The target is a fibronectin type-III domain-containing protein from the gobies (Gobiidae), and the sequence shown may represent only one domain of it.

Target sequence: MWKTCLLGVDTVFWSCTAVLCVPHPVNVSIWSFNLEHILHFLPGPGTPANALFGIQVSKGKWRDVARCTRMNPAQPCDLTLVFKDPMDIYQARVQAFTSDQRSNWTESALFQPLSDTILGPPLLMLSGCGNCLLLRISPPLLKTDQPLNLLAELHVQVQRSRDGAQVSMPLREEIRVEHLQRGVEYCVIVTVHTMFNENSTPSKRLCAESSPPVTGQTLTAQALPEFFICAIYDSIHP

Starting binder, a 78-residue minibinder: MSVAEELEERFDEYYEVFKELMKDKSKELLKKLVEIKKKLKKELKEALKNAKSDEEMEKEFKKIFRKMFRMIRRAILK

The site on the target combines the helical residues Leu114, Ser115, Pro147, Leu148, Leu150 and Leu151 with Glu153 on a strand and several loop residues, including Asp85, Met87, Asp88, Ile89, Gln112, Met195 and Phe196. The binder faces it with its first and third helices and one loop. All structures and verdicts on binding come from computed predictions, not from measurement. Each trial mutates the parent sequence, the best binder up to that point, and is ranked against it.

## Trial 1: positions 13 and 66

The binder receives phenylalanine in place of Glu13, which has no stable contact, and methionine in place of Arg66, which grazes target Met195. The variant ranks higher and becomes the parent sequence. Phe13 now lies against target Leu150, and Met66 against Met195 and Phe196. Nonpolar side chains probably suit these hydrophobic surfaces better than charged ones, although the gain cannot be divided between the mutations.

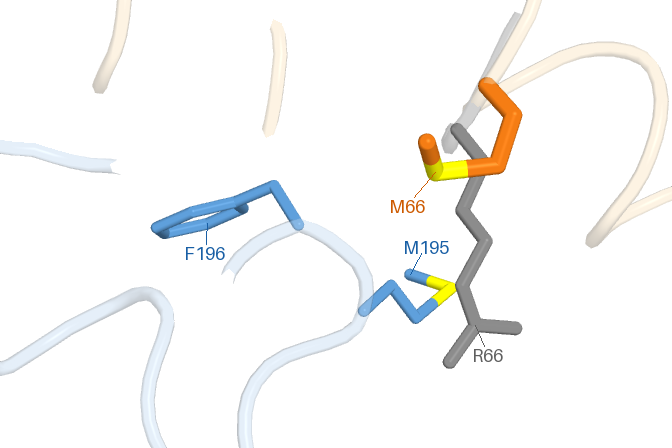
Methionine (orange) in place of Arg66 (gray), with target Met195 and Phe196 (blue). Each close-up shows one of several predicted models, with close polar atoms joined by dashes; the text follows the consensus of the predictions, so the two can differ.

## Trial 2: positions 22 and 69

Valine goes in place of Met22, which touches target Met87, and leucine in place of Phe69, which rests on target Leu114, Ser115 and Phe196. This design ranks far lower. It has no reliably predicted placement, so one can only suppose that the smaller side chains leave gaps.

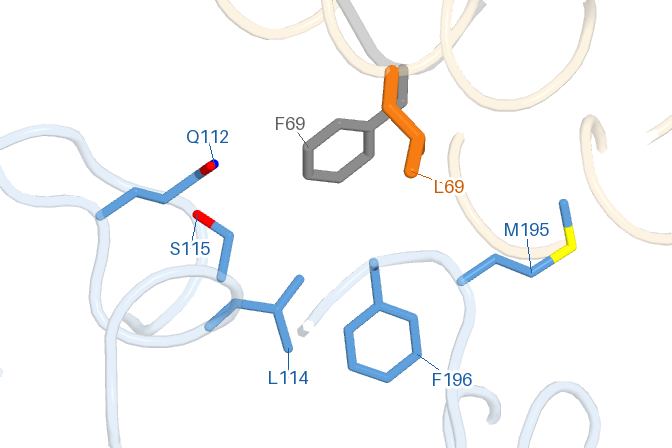
Leucine in place of Phe69, near target Leu114, Ser115 and Phe196.

## Trial 3: positions 65 and 76

This trial puts proline in place of Phe65, a neighbour of target Met195 and Phe196, and leucine in place of Ile76, which meets target Met87 and Ile89. The ranking falls sharply. Leu76 keeps both partners, but Pro65 retains only Met195, and binder Met66 also loses Phe196. Proline lacks the backbone hydrogen-bond donor that a helix uses, making it the likelier cause.

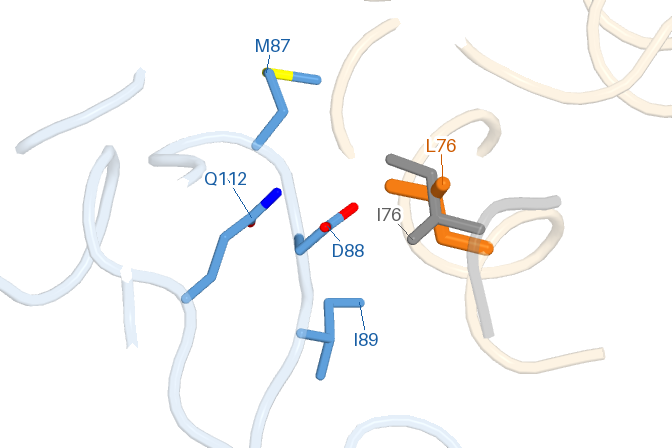
Leucine in place of Ile76, beside target Met87 and Ile89.

## Trial 4: positions 18 and 76

Isoleucine in place of Phe18, which contacts target Met87 and Leu151, accompanies phenylalanine in place of Ile76, next to target Met87 and Ile89. Together they rank far lower. Ile18 holds no lasting contact, and Phe76 exchanges Met87 for Asp88. Binder Arg73 gains a salt bridge to target Asp116, but binder residues 65 and 66 lose target Phe196. New polar contacts apparently fail to compensate for the lost hydrophobic ones.

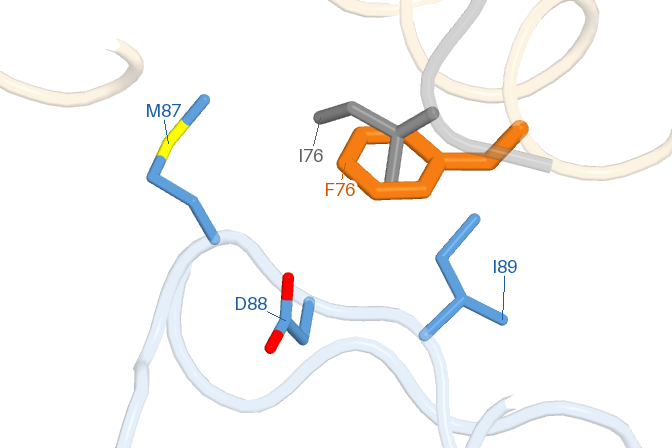
Phenylalanine in place of Ile76, with target Met87, Asp88 and Ile89.

## Trial 5: positions 20 and 77

The mutations are glutamine in place of Glu20, which touches target Pro147, and aspartate in place of Leu77, which touches target Ile89 and Leu110. The result ranks lower. Gln20 keeps Pro147, whereas Asp77 reaches only Ile89, and binder Arg73 loses its hydrogen bond to target Gln112. A short, charged side chain is plausibly a poor match for this nonpolar edge.

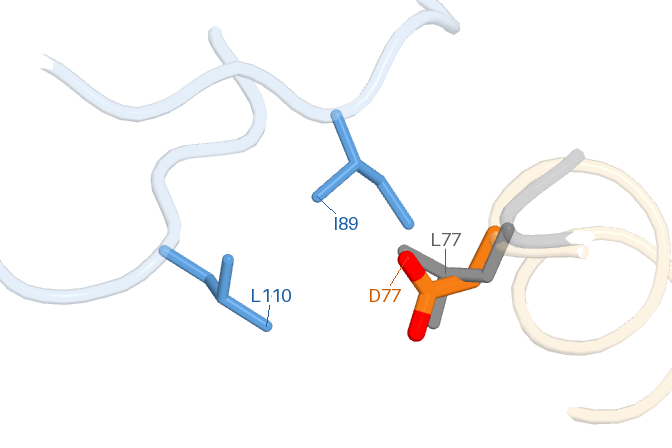
Aspartate in place of Leu77, near target Ile89 and Leu110.

## Trial 6: positions 18 and 77

Leucine is tried in place of Phe18, which spans target Met87 and Leu151, with valine in place of Leu77, beside target Ile89 and Leu110. The variant ranks well below the parent sequence. Leu18 loses Leu151 and Val77 loses Leu110, suggesting that hydrophobicity is insufficient without reach.

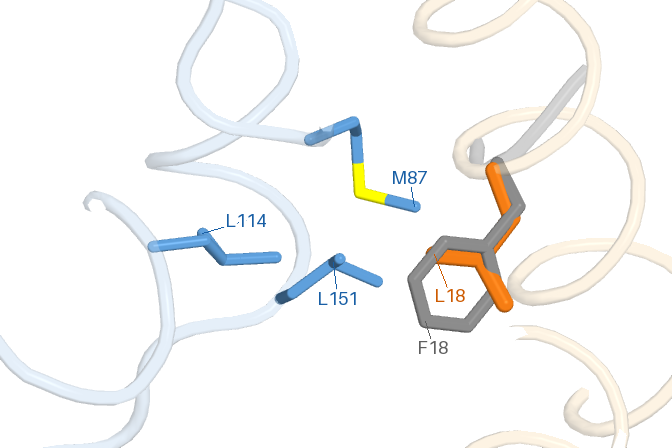
Leucine in place of Phe18, among target Met87, Leu114 and Leu151.

## Trial 7: positions 14 and 72

Tryptophan stands in place of Tyr14, which lies against target Leu151 and Met195, and leucine in place of Ile72, which only brushes target Met87. A much lower rank follows. Both new residues keep the old contacts, but binder Phe13 loses target Leu150 and binder Phe65 loses target Phe196. The larger ring may displace its neighbours, though the contacts do not settle this.

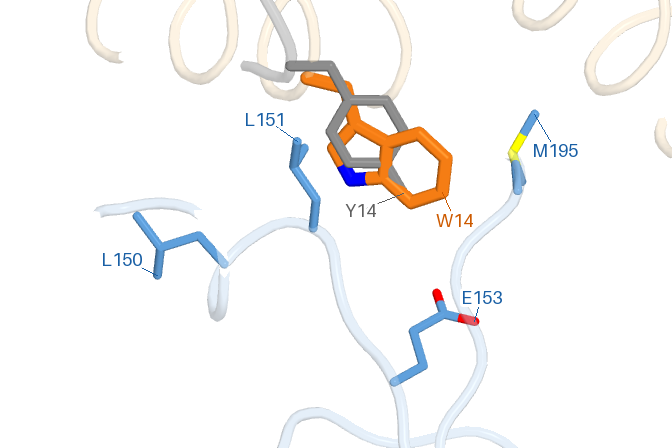
Tryptophan in place of Tyr14, with target Leu150, Leu151 and Met195.

## Trial 8: positions 65 and 73

Here tyrosine is in place of Phe65, which contacts target Met195 and Phe196, and valine in place of Arg73, which touches target Ile89 and hydrogen-bonds to Gln112. The pair ranks far lower, and its position on the target is uncertain. Valine cannot make that side-chain hydrogen bond, and the tyrosine hydroxyl may fit poorly among nonpolar residues.

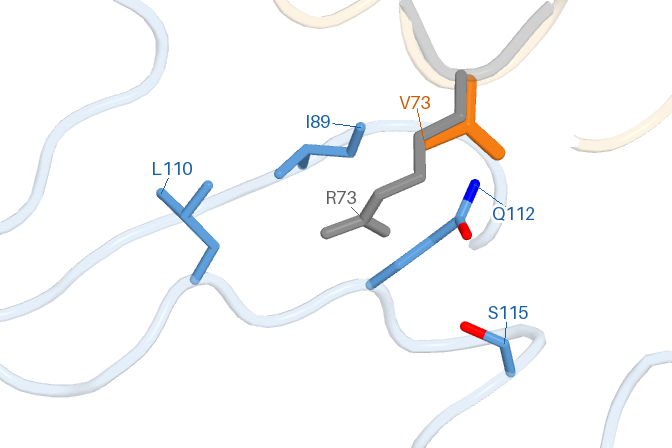
Valine in place of Arg73, overlaid on the parent's pose, near target Ile89 and Gln112.

## Trial 9: positions 25 and 69

Glutamate in place of Lys25, which forms salt bridges with target Asp85 and Asp88, is combined with glutamine in place of Phe69, which covers target Leu114, Ser115 and Phe196. The design ranks much lower, with no dependable model of the complex. Glutamate would be expected to repel the aspartates, and glutamine would bring a polar group to a largely hydrophobic patch.

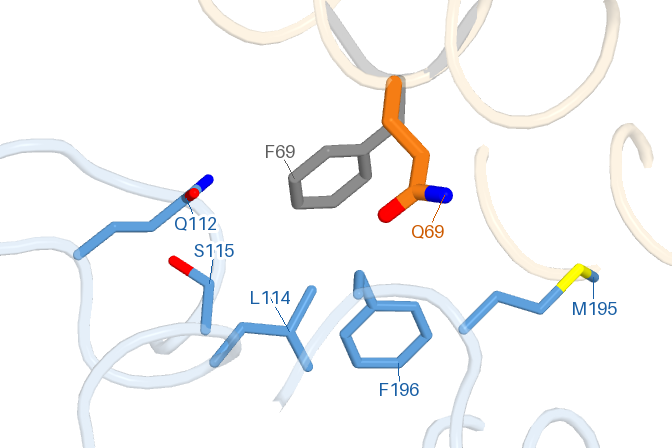
Glutamine in place of Phe69, overlaid on the parent's pose, near target Leu114, Ser115 and Phe196.

## Trial 10: positions 22 and 25

The binder takes isoleucine in place of Met22, adjacent to target Met87, and tyrosine in place of Lys25, the partner of target Asp85 and Asp88. It ranks far lower. The modelled pose changes: Tyr25 hydrogen-bonds to target His40 and touches Leu42, while Ile22 skims target Trp31. Losing the salt bridges may remove an anchor for the original orientation.

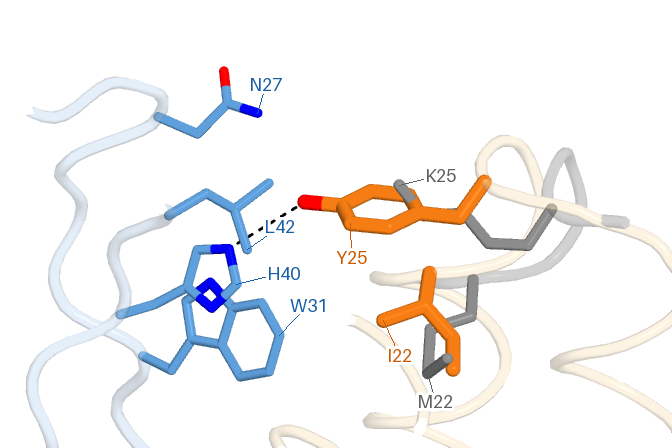
Tyrosine in place of Lys25 and isoleucine in place of Met22, with the parent overlaid on the new pose, near target Trp31, His40 and Leu42.

## Trial 11: positions 18 and 73

Serine in place of Phe18, which meets target Met87 and Leu151, is paired with valine in place of Arg73, which meets target Ile89 and Gln112. The variant drops far down the ranking and cannot be placed with confidence. Both side chains are much shorter, and probably fall short of the former partners.

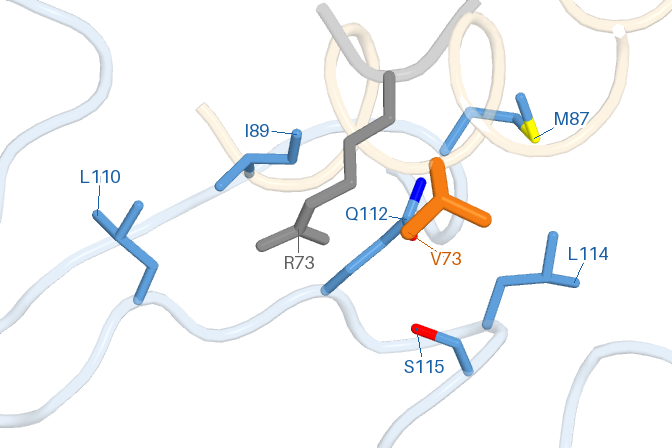
Valine in place of Arg73, overlaid on the parent's pose, with target Ile89, Gln112 and Ser115.

## Trial 12: positions 17 and 25

Alanine goes in place of Val17, which sits among target Pro147, Leu150 and Leu151, and glutamine in place of Lys25, which pairs with target Asp85 and Asp88. This combination ranks far lower, and no trustworthy pose emerges. Alanine presumably underfills the space, while neutral glutamine cannot form salt bridges.

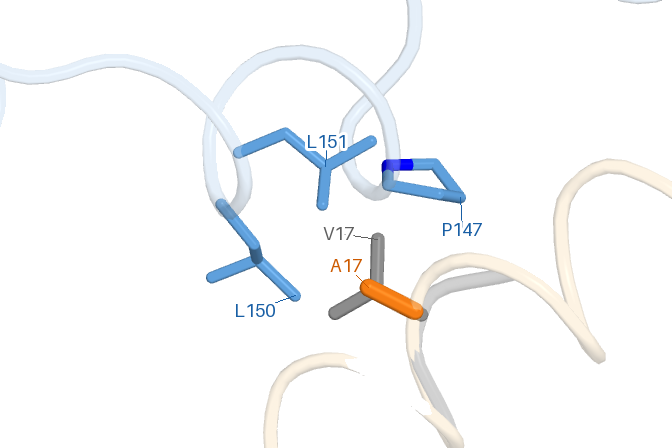
Alanine in place of Val17, beside target Pro147, Leu150 and Leu151.

## Trial 13: positions 10 and 65

This trial introduces lysine in place of Arg10, which has no persistent contact, and threonine in place of Phe65, which rests on target Met195 and Phe196. The design ranks higher and is carried forward as the parent sequence. Lys10 forms a salt bridge with target Glu153, Thr65 keeps both partners, and binder Tyr14 and Phe18 now reach target Phe196. The smaller residue may give those rings room to approach, but the salt bridge could equally explain the gain.

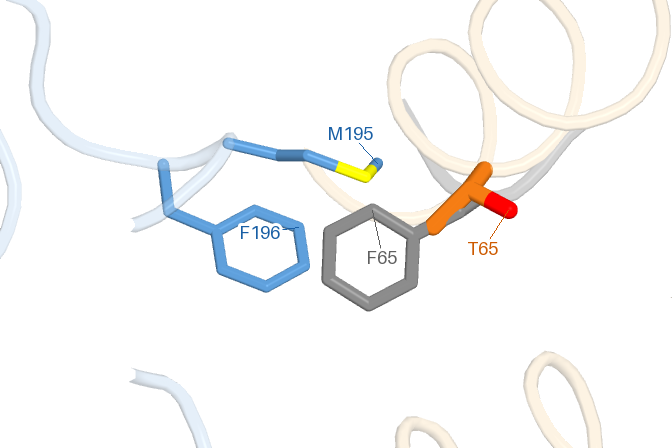
Threonine in place of Phe65, with target Met195 and Phe196.

## Trial 14: positions 73 and 74

Lysine is set in place of Arg73, which touches target Ile89 and hydrogen-bonds to Gln112, and glutamate in place of Arg74, which has no regular partner. The rank is essentially unchanged, so the parent sequence is retained. Lys73 contacts Ile89 and Gln112 and hydrogen-bonds to target Ser115, while Glu74 stays unengaged. Either long, basic side chain seems adequate at position 73.

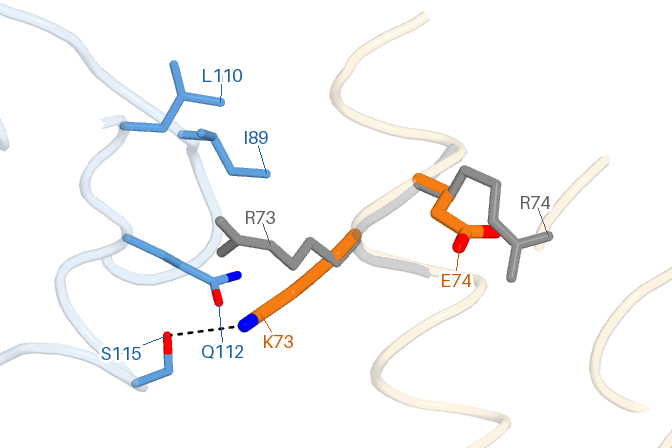
Lysine in place of Arg73 and glutamate in place of Arg74, near target Ile89, Gln112 and Ser115.

## Trial 15: positions 39 and 57

Glutamate appears in place of both Lys39 in the second helix and Met57 in the third, neither of which consistently touches the target. The variant ranks about level with the parent sequence and is not adopted. Neither glutamate engages the target, which probably explains the tolerance.

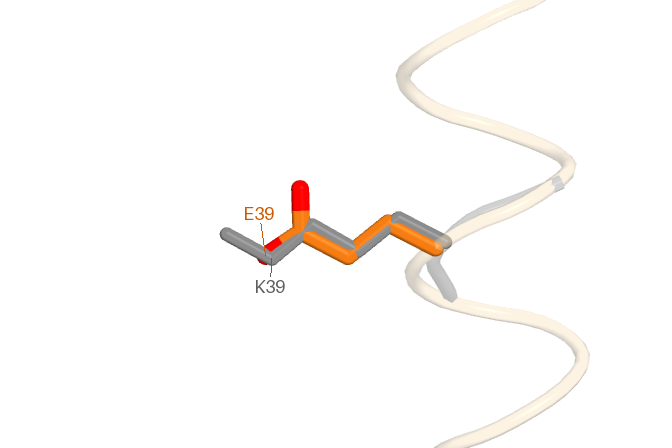
Glutamate in place of Lys39, with no target residue near enough to draw.

## Trial 16: positions 21 and 77

Phenylalanine in place of Leu21, which contacts target Met87, Pro147 and Leu148, comes with alanine in place of Leu77, which contacts target Ile89. The outcome is a far lower rank. Phe21 loses Pro147, Ala77 scarcely reaches Ile89, and binder Tyr14 and Phe18 lose target Phe196. Added bulk at one position and lost bulk at the other may shift the helices.

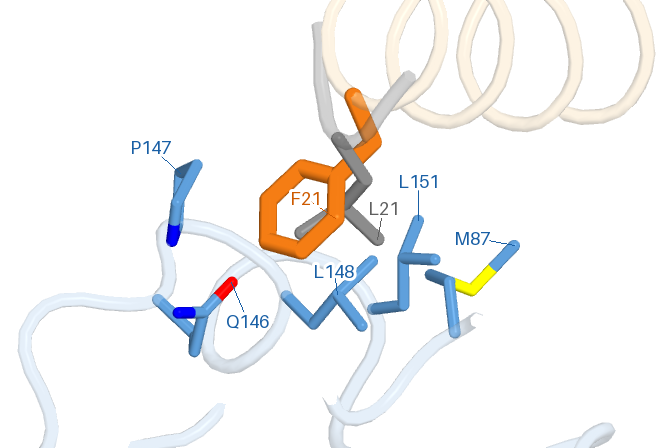
Phenylalanine in place of Leu21, among target Met87, Pro147 and Leu148.

## Trial 17: positions 13 and 18

The binder carries isoleucine in place of Phe13, which lies on target Leu150, and asparagine in place of Phe18, which touches target Met87, Leu151 and Phe196. It ranks much lower, and its docking is unresolved. Small, polar asparagine is the likelier culprit, since every variant replacing Phe18 ranks poorly.

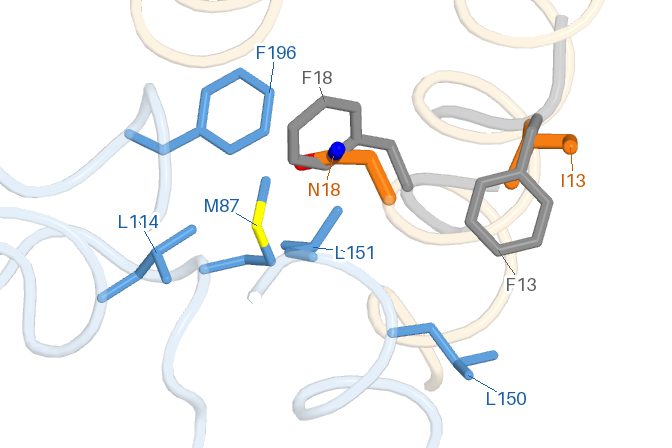
Asparagine in place of Phe18 and isoleucine in place of Phe13, overlaid on the parent's pose, with target Met87, Leu150, Leu151 and Phe196.

## Trial 18: positions 14 and 25

Tryptophan is placed at position 14 in place of tyrosine, which meets target Leu151 and Phe196, and alanine in place of Lys25, which bridges target Asp85 and Asp88 despite the like charge of target Lys59 nearby. The design ranks far below its parent, without a convincing pose. Crowding by tryptophan, loss of the salt bridges or both could be responsible.

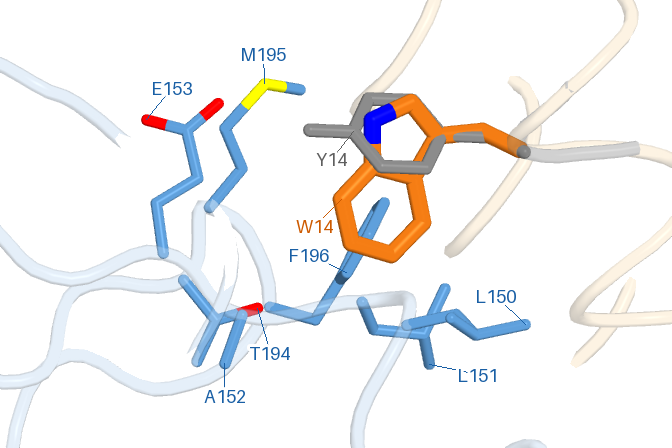
Tryptophan in place of Tyr14, overlaid on the parent's pose, near target Leu151, Met195 and Phe196.

## What the predictions favor

The best design comes from trial 13. It differs from the start by Lys10, Phe13, Thr65 and Met66, ranks far higher, and has a confidently predicted interface.

Final sequence: MSVAEELEEKFDFYYEVFKELMKDKSKELLKKLVEIKKKLKKELKEALKNAKSDEEMEKEFKKITMKMFRMIRRAILK

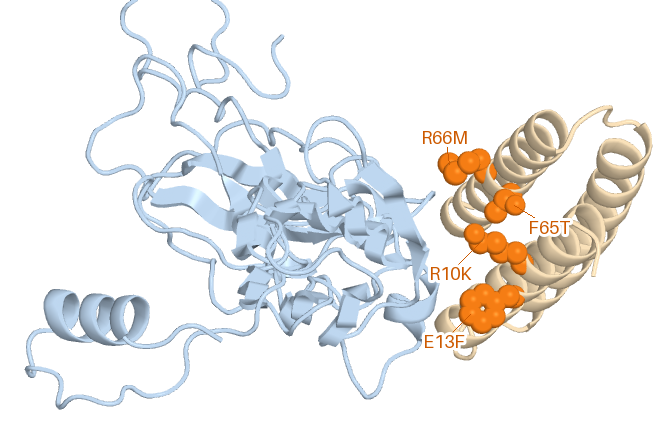
The final complex, with the target pale blue, the binder pale orange and the side chains that differ from the start as orange spheres.

Because every trial makes two mutations, preferences at single positions remain inferences. The predictions favor a closely fitted hydrophobic centre. Binder Phe13, Tyr14, Val17, Phe18, Leu21 and Met22 cover target Met87 and the helix from Pro147 to Leu151. Target Phe196 is surrounded by binder Tyr14, Phe18, Thr65, Met66 and Phe69, while binder Ile76 and Leu77 meet target Met87 and Ile89, respectively. Phenylalanine appears preferred at 18 and 69, whereas threonine suffices at 65.

Around this centre, the predictions favor long, basic binder side chains: Lys25 facing target Asp85 and Asp88, Lys10 facing Glu153, and arginine or lysine at 73 beside Gln112. They disfavor variants that remove the positive charge at 25 or 73, shrink residues 17, 18, 22, 69 or 77, enlarge residues 14, 21 or 76, or put proline or tyrosine at 65. Binder positions 39, 57 and 74, which make no stable contact with the target, appear to tolerate glutamate.